Q: A glutamate on one of the target's helices meets an asparagine, a tyrosine and an arginine from a 91-residue minibinder. The target is a bacterial glutamine-hydrolyzing GMP synthase, or one domain of it.

The target sequence is: MNLLIIDNGTVRIQELQKLLSSHTYEIVKLGSIDLSVIDRFDVIILSGSSKFPIFGNEDLYKNEIDLIKNSMKSIIGICLGFELIAHVFGAELKKVDRKIRGIIDISVVRPSELFLQLPNFSVFESHRWVIKKSPEDFVTLAVSKDGIEAFRHKNRKLYGFQFHPSVFTDKTCGDEIFNNLLSALEKSF

The starting binder is: MTEAERKFLELLKGESEKTKAAATRLFKKYSERINRLASPSLAAKMNAILVRIMGNFLRAAKNDLDKAVEKYTKRLESYIKVVKAEARKEQ

Co-folded model of the target and the binder:
């Protein structure tokens, strides 16, 4: 299974690479995306960003928006990538007064093999934007007091996580969710 | 040998002896607790999930076995609470 990481300017790229070390992957930066080579990959991972918020930078995200709308590939959005998927499908992004940062608990609201029947996970978060309702064509998978934490598209292999699964994996369980998803996607090939 | 035990042994292939020993101690401890808490049909379901949790343990152990043991001991104690809740629903 060949992975493509689209690096939107995350400070977490080394941790994400460590999480994915048992997989074959390539990294491309925002602005260097060549849509003609997407067919070589099975799974596309949209990273978070510390540099480029969505609002005011929509042109930078044009190719990712096209992938989200039109690609048949499996897509996983992390943090900003989650927010970008939500935005593309018409969800309202709300800016919070104080950055949500730290280890939090999320509650599973839709059982799936991503969660292995476990009702709660501790995860690391660092974001200023929340959604309170998943887009119409999406299934909400997990929530917190702050909003939606995980969702998937009803009909496409299109997933989003507001949390960073690669961060503090010795103290959190977001890596379990991410690895379970990759295992499920690998079996579908 | 149960199906869960067979699948667990398959997960251990290629692991170091130190990792196999740690994984086996965790699996046996929590499988025995599941078997005491649940009916045979529920125990089979819960042990199948235990095997998948052990797969996640083995991934974490590649980075740091001692930290993985610490993390997954806590994780598995939380899982036992789920097993207890499921067992109560059967009665």

How does the rest of the site look?

A: That glutamate, Glu176, lies in a polar stretch from Thr169 to Asn180, beside a target loop bearing Leu116 and Leu118. The binder covers both with its third and fourth helices. Every structure and binding outcome here is calculated, not measured.

Q: The first trial combines Arg59→Asn, Lys71→Gly and Tyr79→Asn. Binder Arg59 rests on target Asn179, and Tyr79 on Leu118. Lys71 hydrogen-bonds to the backbone of target Thr169 and Thr172, lies against Cys173 and forms a salt bridge with Asp175. Is the variant predicted to bind less or more avidly than the start?

A: Far less avidly, with no reliable placement on the target. All three side chains shrink, but their effects cannot be separated here.

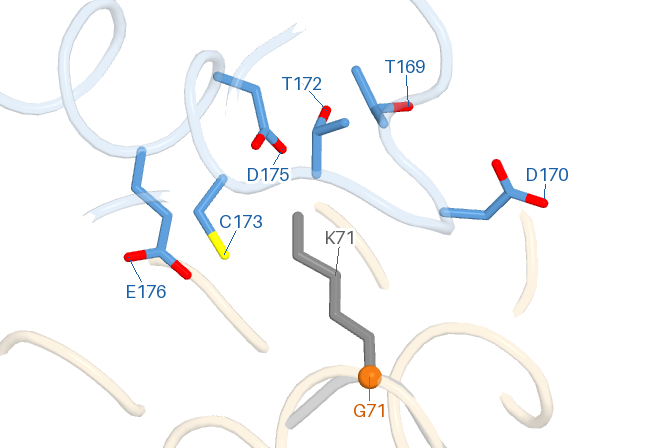
Lys71→Gly, overlaid on the earlier pose, with the old side chain gray, the new residue orange and target residues including Thr169, Thr172 and Asp175 blue. Only one of the repeated predictions is pictured each time, with dashes for its possible hydrogen bonds; some don't hold up in repeat predictions, and the text doesn't count them.

Q: Can Ile49→Trp, Arg59→Gly and Lys71→Tyr be regarded as beneficial? Besides the two basic residues, this changes third-helix Ile49, which sits against target Leu116 and Gln117.

A: No, they are predicted to be highly detrimental, and the docking becomes uncertain. Tyrosine lacks the charge to pair with target Asp175, though the other mutations may also contribute.

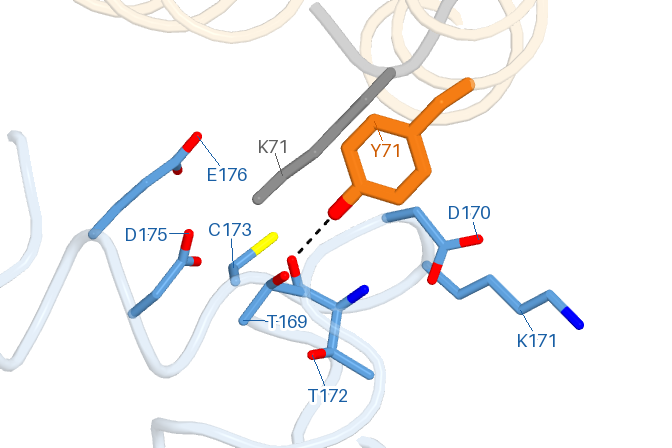
Lys71→Tyr near target Thr169, Thr172, Cys173 and Asp175.

Q: Third-helix Asn63 only grazes target Lys18. Suppose Asn63→His were present. Would this be a poorer binder?

A: No, it is modelled as about as good as before, and is not kept. Histidine grazes Lys18 too, so little seems to depend on the choice.

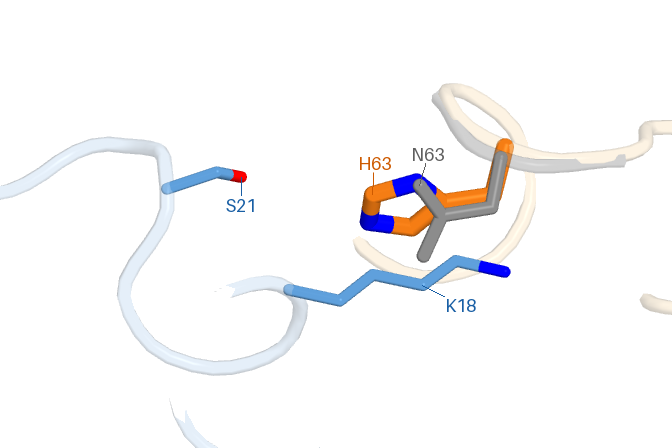
Asn63→His beside target Lys18 and Ser21.

Q: Is binding worse or better with Lys71→Gly alone, at the fourth-helix residue that reaches target Thr169, Thr172 and Asp175?

A: Much worse in the prediction, with no dependable pose. This mutation could account for the first trial by itself. Glycine has no charged tip to offer the aspartate or backbone carbonyls, and it may also loosen the helix.

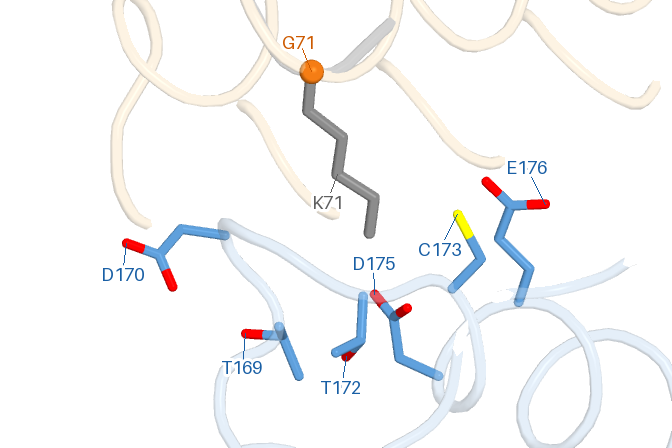
Lys71→Gly overlaid on the earlier pose, near target Thr169, Thr172 and Asp175.

Q: Fourth-helix Val82 brushes target Gln117 and Pro119. Does the Val82→Gln variant bind less or more avidly?

A: Less avidly, as computed. Glutamine presses against target Leu118 and Pro119, and contacts shift elsewhere. Binder Asn56 moves its hydrogen bond from Asn180 to Glu176, Lys71 settles against Thr169 and Asp170, Ile49 leaves Gln117, and Lys67 loses its salt bridge with Asp170. A larger residue here may nudge the binder out of position.

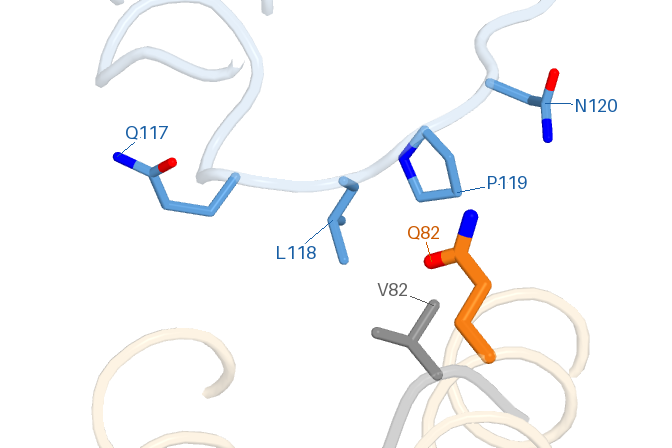
Val82→Gln near target Gln117, Leu118 and Pro119.

Q: Can Met46→Glu, Ile53→Met and Ser78→Gln be regarded as beneficial? Third-helix Ile53 skims target Leu116, while Met46 and fourth-helix Ser78 have no lasting target contact.

A: Yes, they are predicted to help, and this becomes the best design so far. Binder Glu46 lightly touches Gln117, Met53 both Leu116 and Leu118, and Gln78 Leu118, although Tyr79 comes off Leu118. The set may fit the target's leucine loop more closely, but no single mutation can be credited.

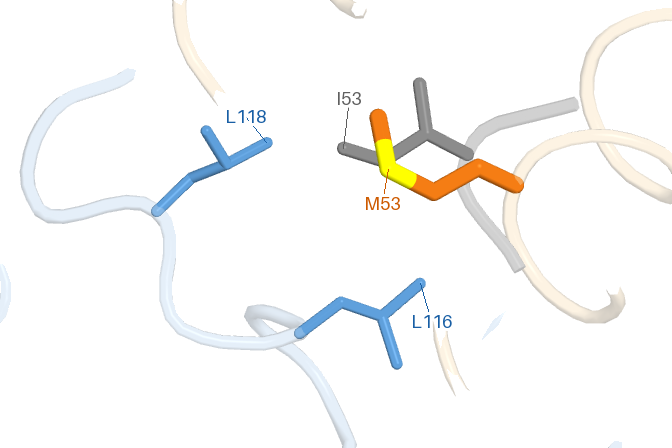
Ile53→Met beside target Leu116 and Leu118.

Q: In this new design, third-helix Asn56 hydrogen-bonds to target Asn180. Suppose Asn56→Thr were present. Would it be a poorer binder?

A: Yes, a far poorer one by prediction, with no trustworthy docking. Threonine is polar too, but shorter and branched near the backbone, so it probably cannot reproduce the amide's bond.

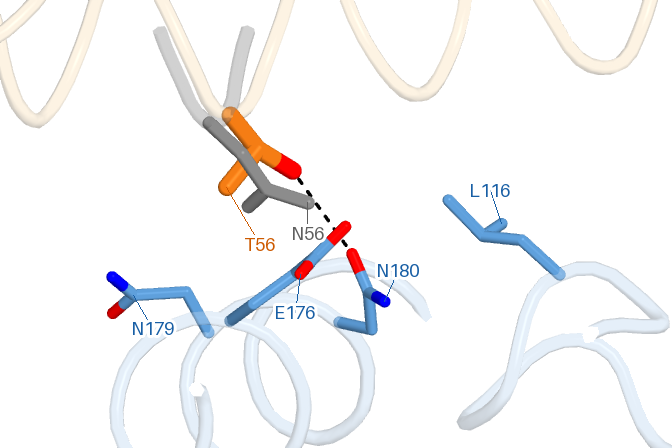
Asn56→Thr near target Glu176, Asn179 and Asn180.

Q: Is binding worse or better with Arg52→Ala, Asn56→Arg and Lys71→Pro? Third-helix Arg52 pairs with target Glu113, leans on Leu116 and sits near the like-charged Lys187. Asn56 and Lys71 hold their hydrogen bonds.

A: Much worse, as modelled, and no clear pose emerges. Two of these positions have already proved sensitive singly, and proline is likely to disrupt the fourth helix as well.

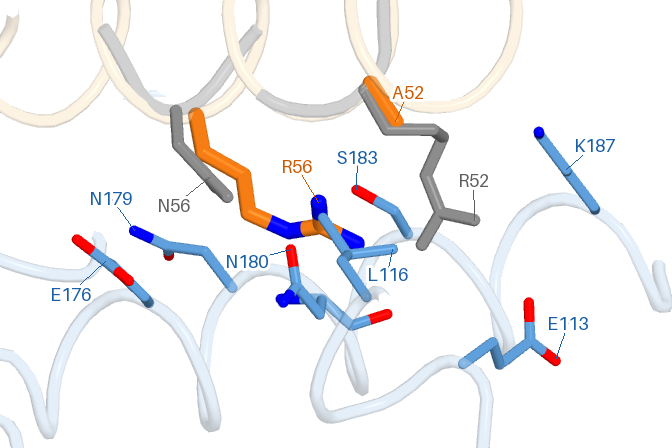
Asn56→Arg and Arg52→Ala overlaid on the earlier pose, near target Glu113, Leu116 and Asn180.

Q: On the fourth helix, Lys67 forms a salt bridge with target Asp170, Tyr72 lies against Glu176 and hydrogen-bonds to it, and Val82 now rests on Gln117. Does a variant with Lys67→Gly, Tyr72→Asp and Val82→Leu bind less or more avidly?

A: Far less avidly in the prediction, without a settled placement. Removing a positive charge and adding a negative one probably suits this acidic patch badly, though the leucine may share the blame.

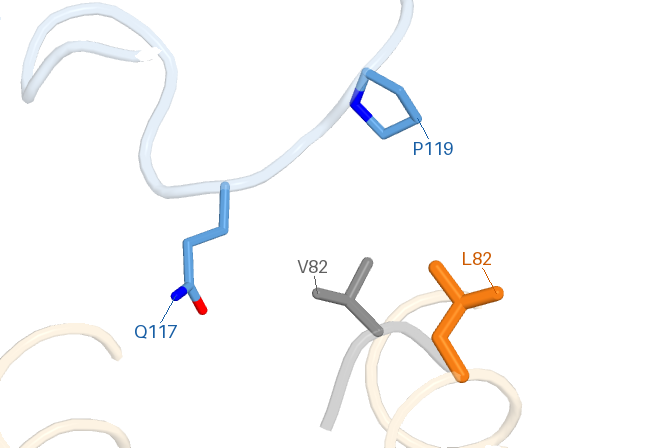
Val82→Leu overlaid on the earlier pose, near target Gln117 and Pro119.

Q: Can Lys45→Glu, Ile49→Ala and Met53→Tyr be regarded as beneficial? These third-helix residues face the leucine loop, with Lys45 just reaching target Gln117, Ile49 against Leu116 and Gln117, and Met53 skimming both leucines.

A: No, they are computed to be very detrimental, leaving the pose in doubt. Alanine may leave a gap while tyrosine crowds the loop, but neither is tested alone.

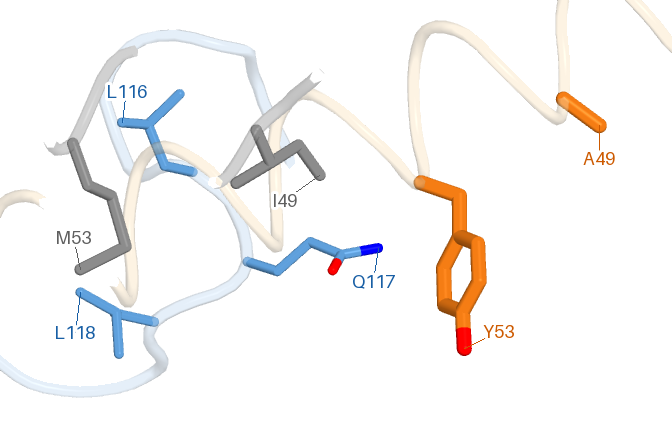
Ile49→Ala and Met53→Tyr overlaid on the earlier pose, near target Leu116, Gln117 and Leu118.

Q: Binder Arg52 lies over target Leu116, between Glu113 and Lys187. Suppose Arg52→Glu were present. Would this be a poorer binder?

A: Yes, a poorer one is expected. Glutamate stays on Leu116 and forms a salt bridge with Lys187 in place of the one with Glu113. Binder Tyr79 regains Leu118, while Val82 comes off Gln117. The Glu113 pairing appears to be the more valuable one.

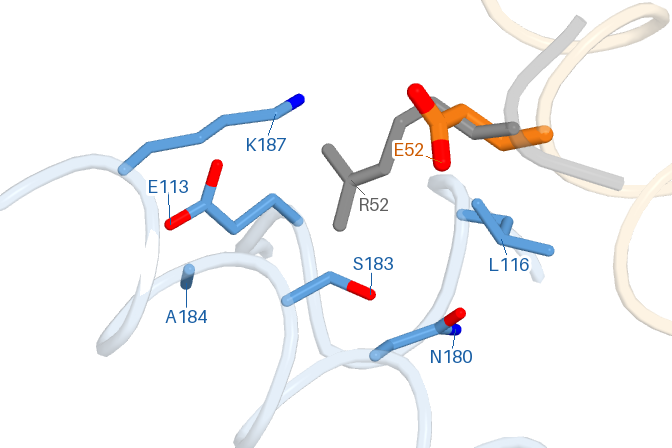
Arg52→Glu near target Glu113, Leu116 and Lys187.

Q: Lys7, on the binder's first helix, makes no consistent target contact. Is binding worse or better with Lys7→Arg?

A: Better, by prediction, making this the best design so far. The contacts do not explain why, since arginine only comes near the like-charged target Lys187, and binder Val82 eases off Gln117.

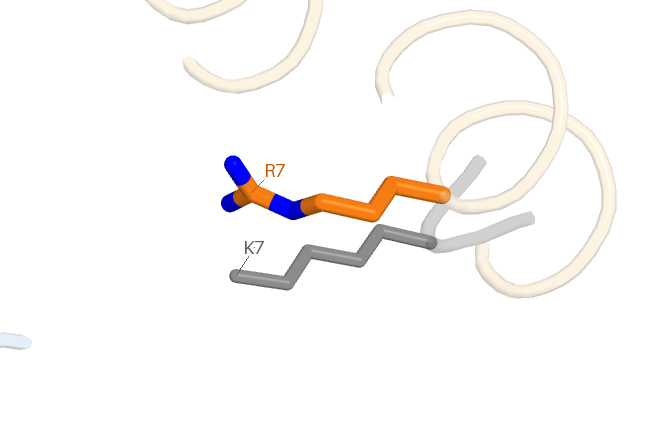
Lys7→Arg, with no target residue close enough to be drawn.

Q: With Arg7 in place, binder Val82 brushes target Gln117 and Pro119 again. Does the Val82→Ile variant bind less or more avidly?

A: Less avidly, as modelled. Isoleucine presses on Leu118 and Pro119, as glutamine did. Since polar and nonpolar replacements both lose ground, size is the likelier problem.

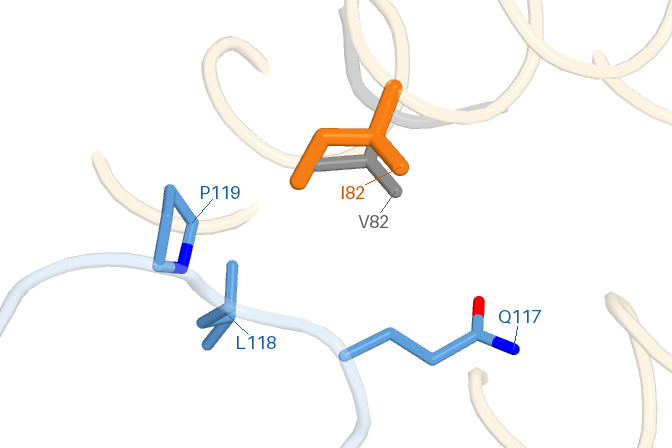
Val82→Ile near target Gln117, Leu118 and Pro119.

Q: Can Ile49→Ser be regarded as beneficial, where the binder's isoleucine covers target Leu116 and Gln117?

A: No, it is predicted to be severely detrimental, and no convincing pose remains. Small, polar serine probably cannot bury the leucine. The earlier alanine and tryptophan variants, though mixed with other mutations, are consistent with a need for a mid-sized hydrophobic residue.

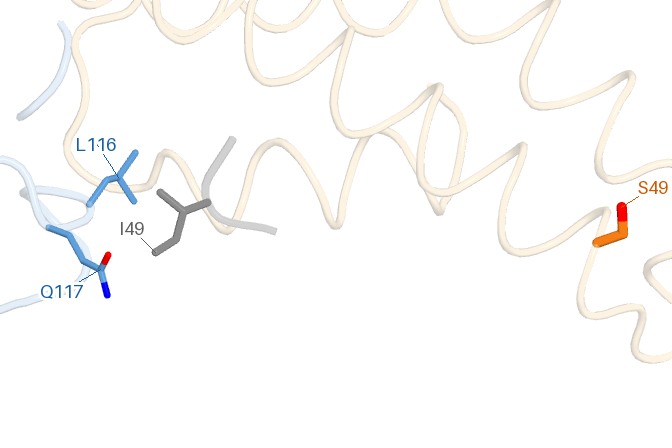
Ile49→Ser overlaid on the earlier pose, beside target Leu116 and Gln117.

Q: Binder Met53 touches target Leu116 and Leu118 only lightly. Suppose Met53→Trp were present. Would this be a poorer binder?

A: Yes, it is computed to be poorer. Tryptophan lies against both leucines and Glu176, and binder Lys71 gains a salt bridge with Glu176. However, Lys71 leaves Cys173, and binder Arg75 loses its hydrogen bond to the Asn120 backbone. The ring may be too bulky, which would also fit the tyrosine variant.

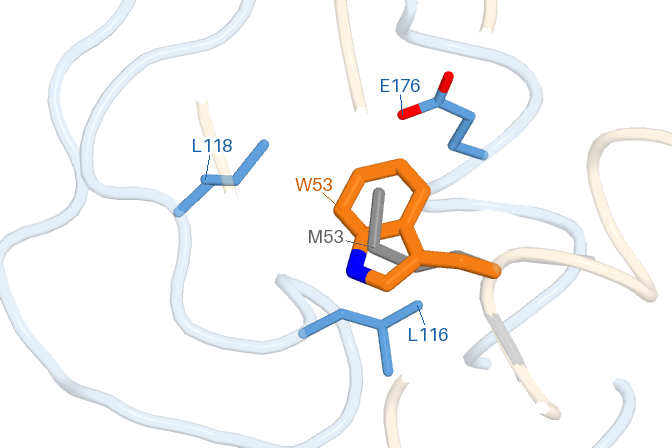
Met53→Trp near target Leu116, Leu118 and Glu176.

Q: Is binding worse or better with Arg6→Lys, Glu15→Gln and Gln78→Ala? First-helix Arg6 and loop residue Glu15 have no regular target contact, and Gln78 grazes target Leu118.

A: Much worse in the prediction. Lys6 and Gln15 remain out of contact and Ala78 still grazes Leu118, so the interface offers no explanation.

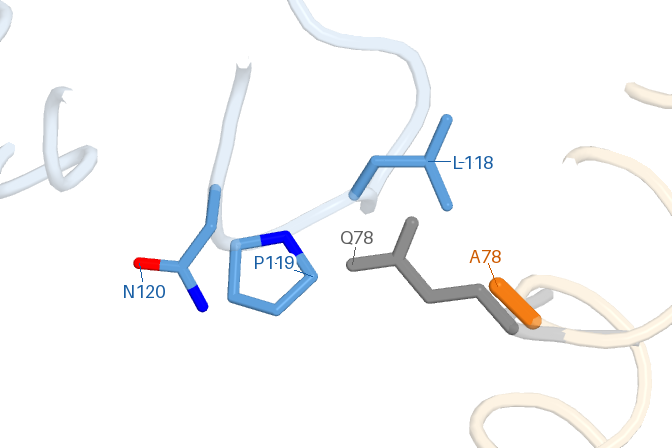
Gln78→Ala near target Leu118, Pro119 and Asn120.

Q: Arg88, late in the fourth helix, has no lasting contact with the target. Does the Arg88→Lys variant bind less or more avidly?

A: About equally avidly, as computed, so arginine stays. Lysine keeps the charge and is also out of contact, which probably explains the indifference.

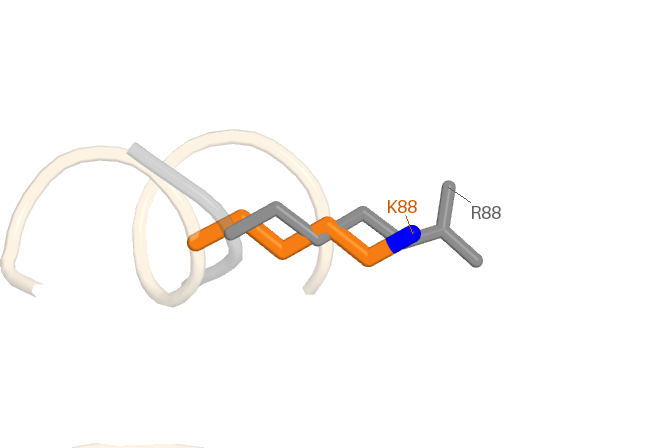
Arg88→Lys, with no target residue near enough to be shown.

Q: Third-helix Ala60 makes no sustained target contact. Can Ala60→Asn be regarded as beneficial?

A: Yes, it is predicted to be beneficial, and it is kept. Asparagine hydrogen-bonds to target Asp175, which already pairs with binder Lys71. The amide probably reinforces that anchor from the neighboring helix.

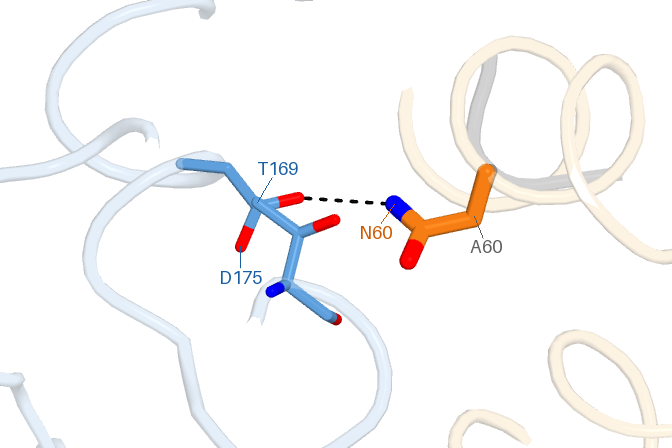
Ala60→Asn near target Thr169 and Asp175.

Q: Which design is best overall?

A: The one carrying Lys7→Arg, Met46→Glu, Ile53→Met, Ala60→Asn and Ser78→Gln. It is predicted to bind far better than the start, with a confidently modelled interface.

Its sequence is: MTEAERRFLELLKGESEKTKAAATRLFKKYSERINRLASPSLAAKENAILVRMMGNFLRNAKNDLDKAVEKYTKRLEQYIKVVKAEARKEQ

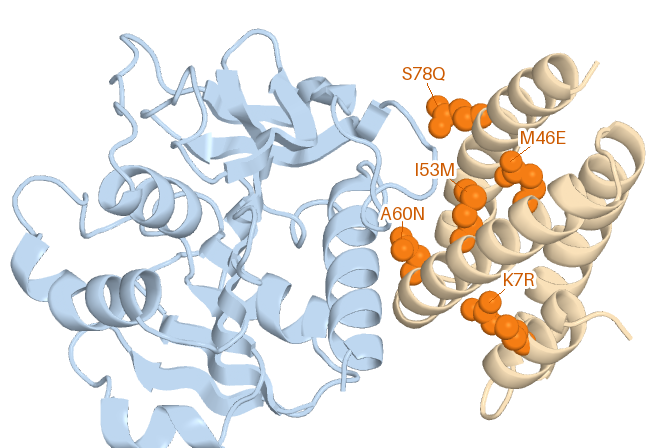
The whole final complex, with the target pale blue, the binder pale orange and side chains that differ from the start as orange spheres.

Q: What does this target want from a binder?

A: At the target's acidic stretch, the predictions favor positive charges and hydrogen-bond donors. Binder Lys71 serves Asp175 and the nearby backbone, supported by Asn60, while Asn56 bonds to Asn180. Binder Lys67 pairs with Asp170, Tyr72 and Arg75 engage Glu176, and Arg59 rests on Asn179, though none of these is tested alone.

At the leucine loop, they favor a mid-sized hydrophobic residue at binder position 49, arginine at 52 to reach target Glu113, methionine over tryptophan at 53, and valine over anything larger tried at 82. They also prefer Arg7, for unclear reasons.

They weigh against stripping Lys71, shortening Asn56, putting a small polar residue at 49, reversing the charge at 52, or adding bulk at 53 or 82, even when it creates new contacts.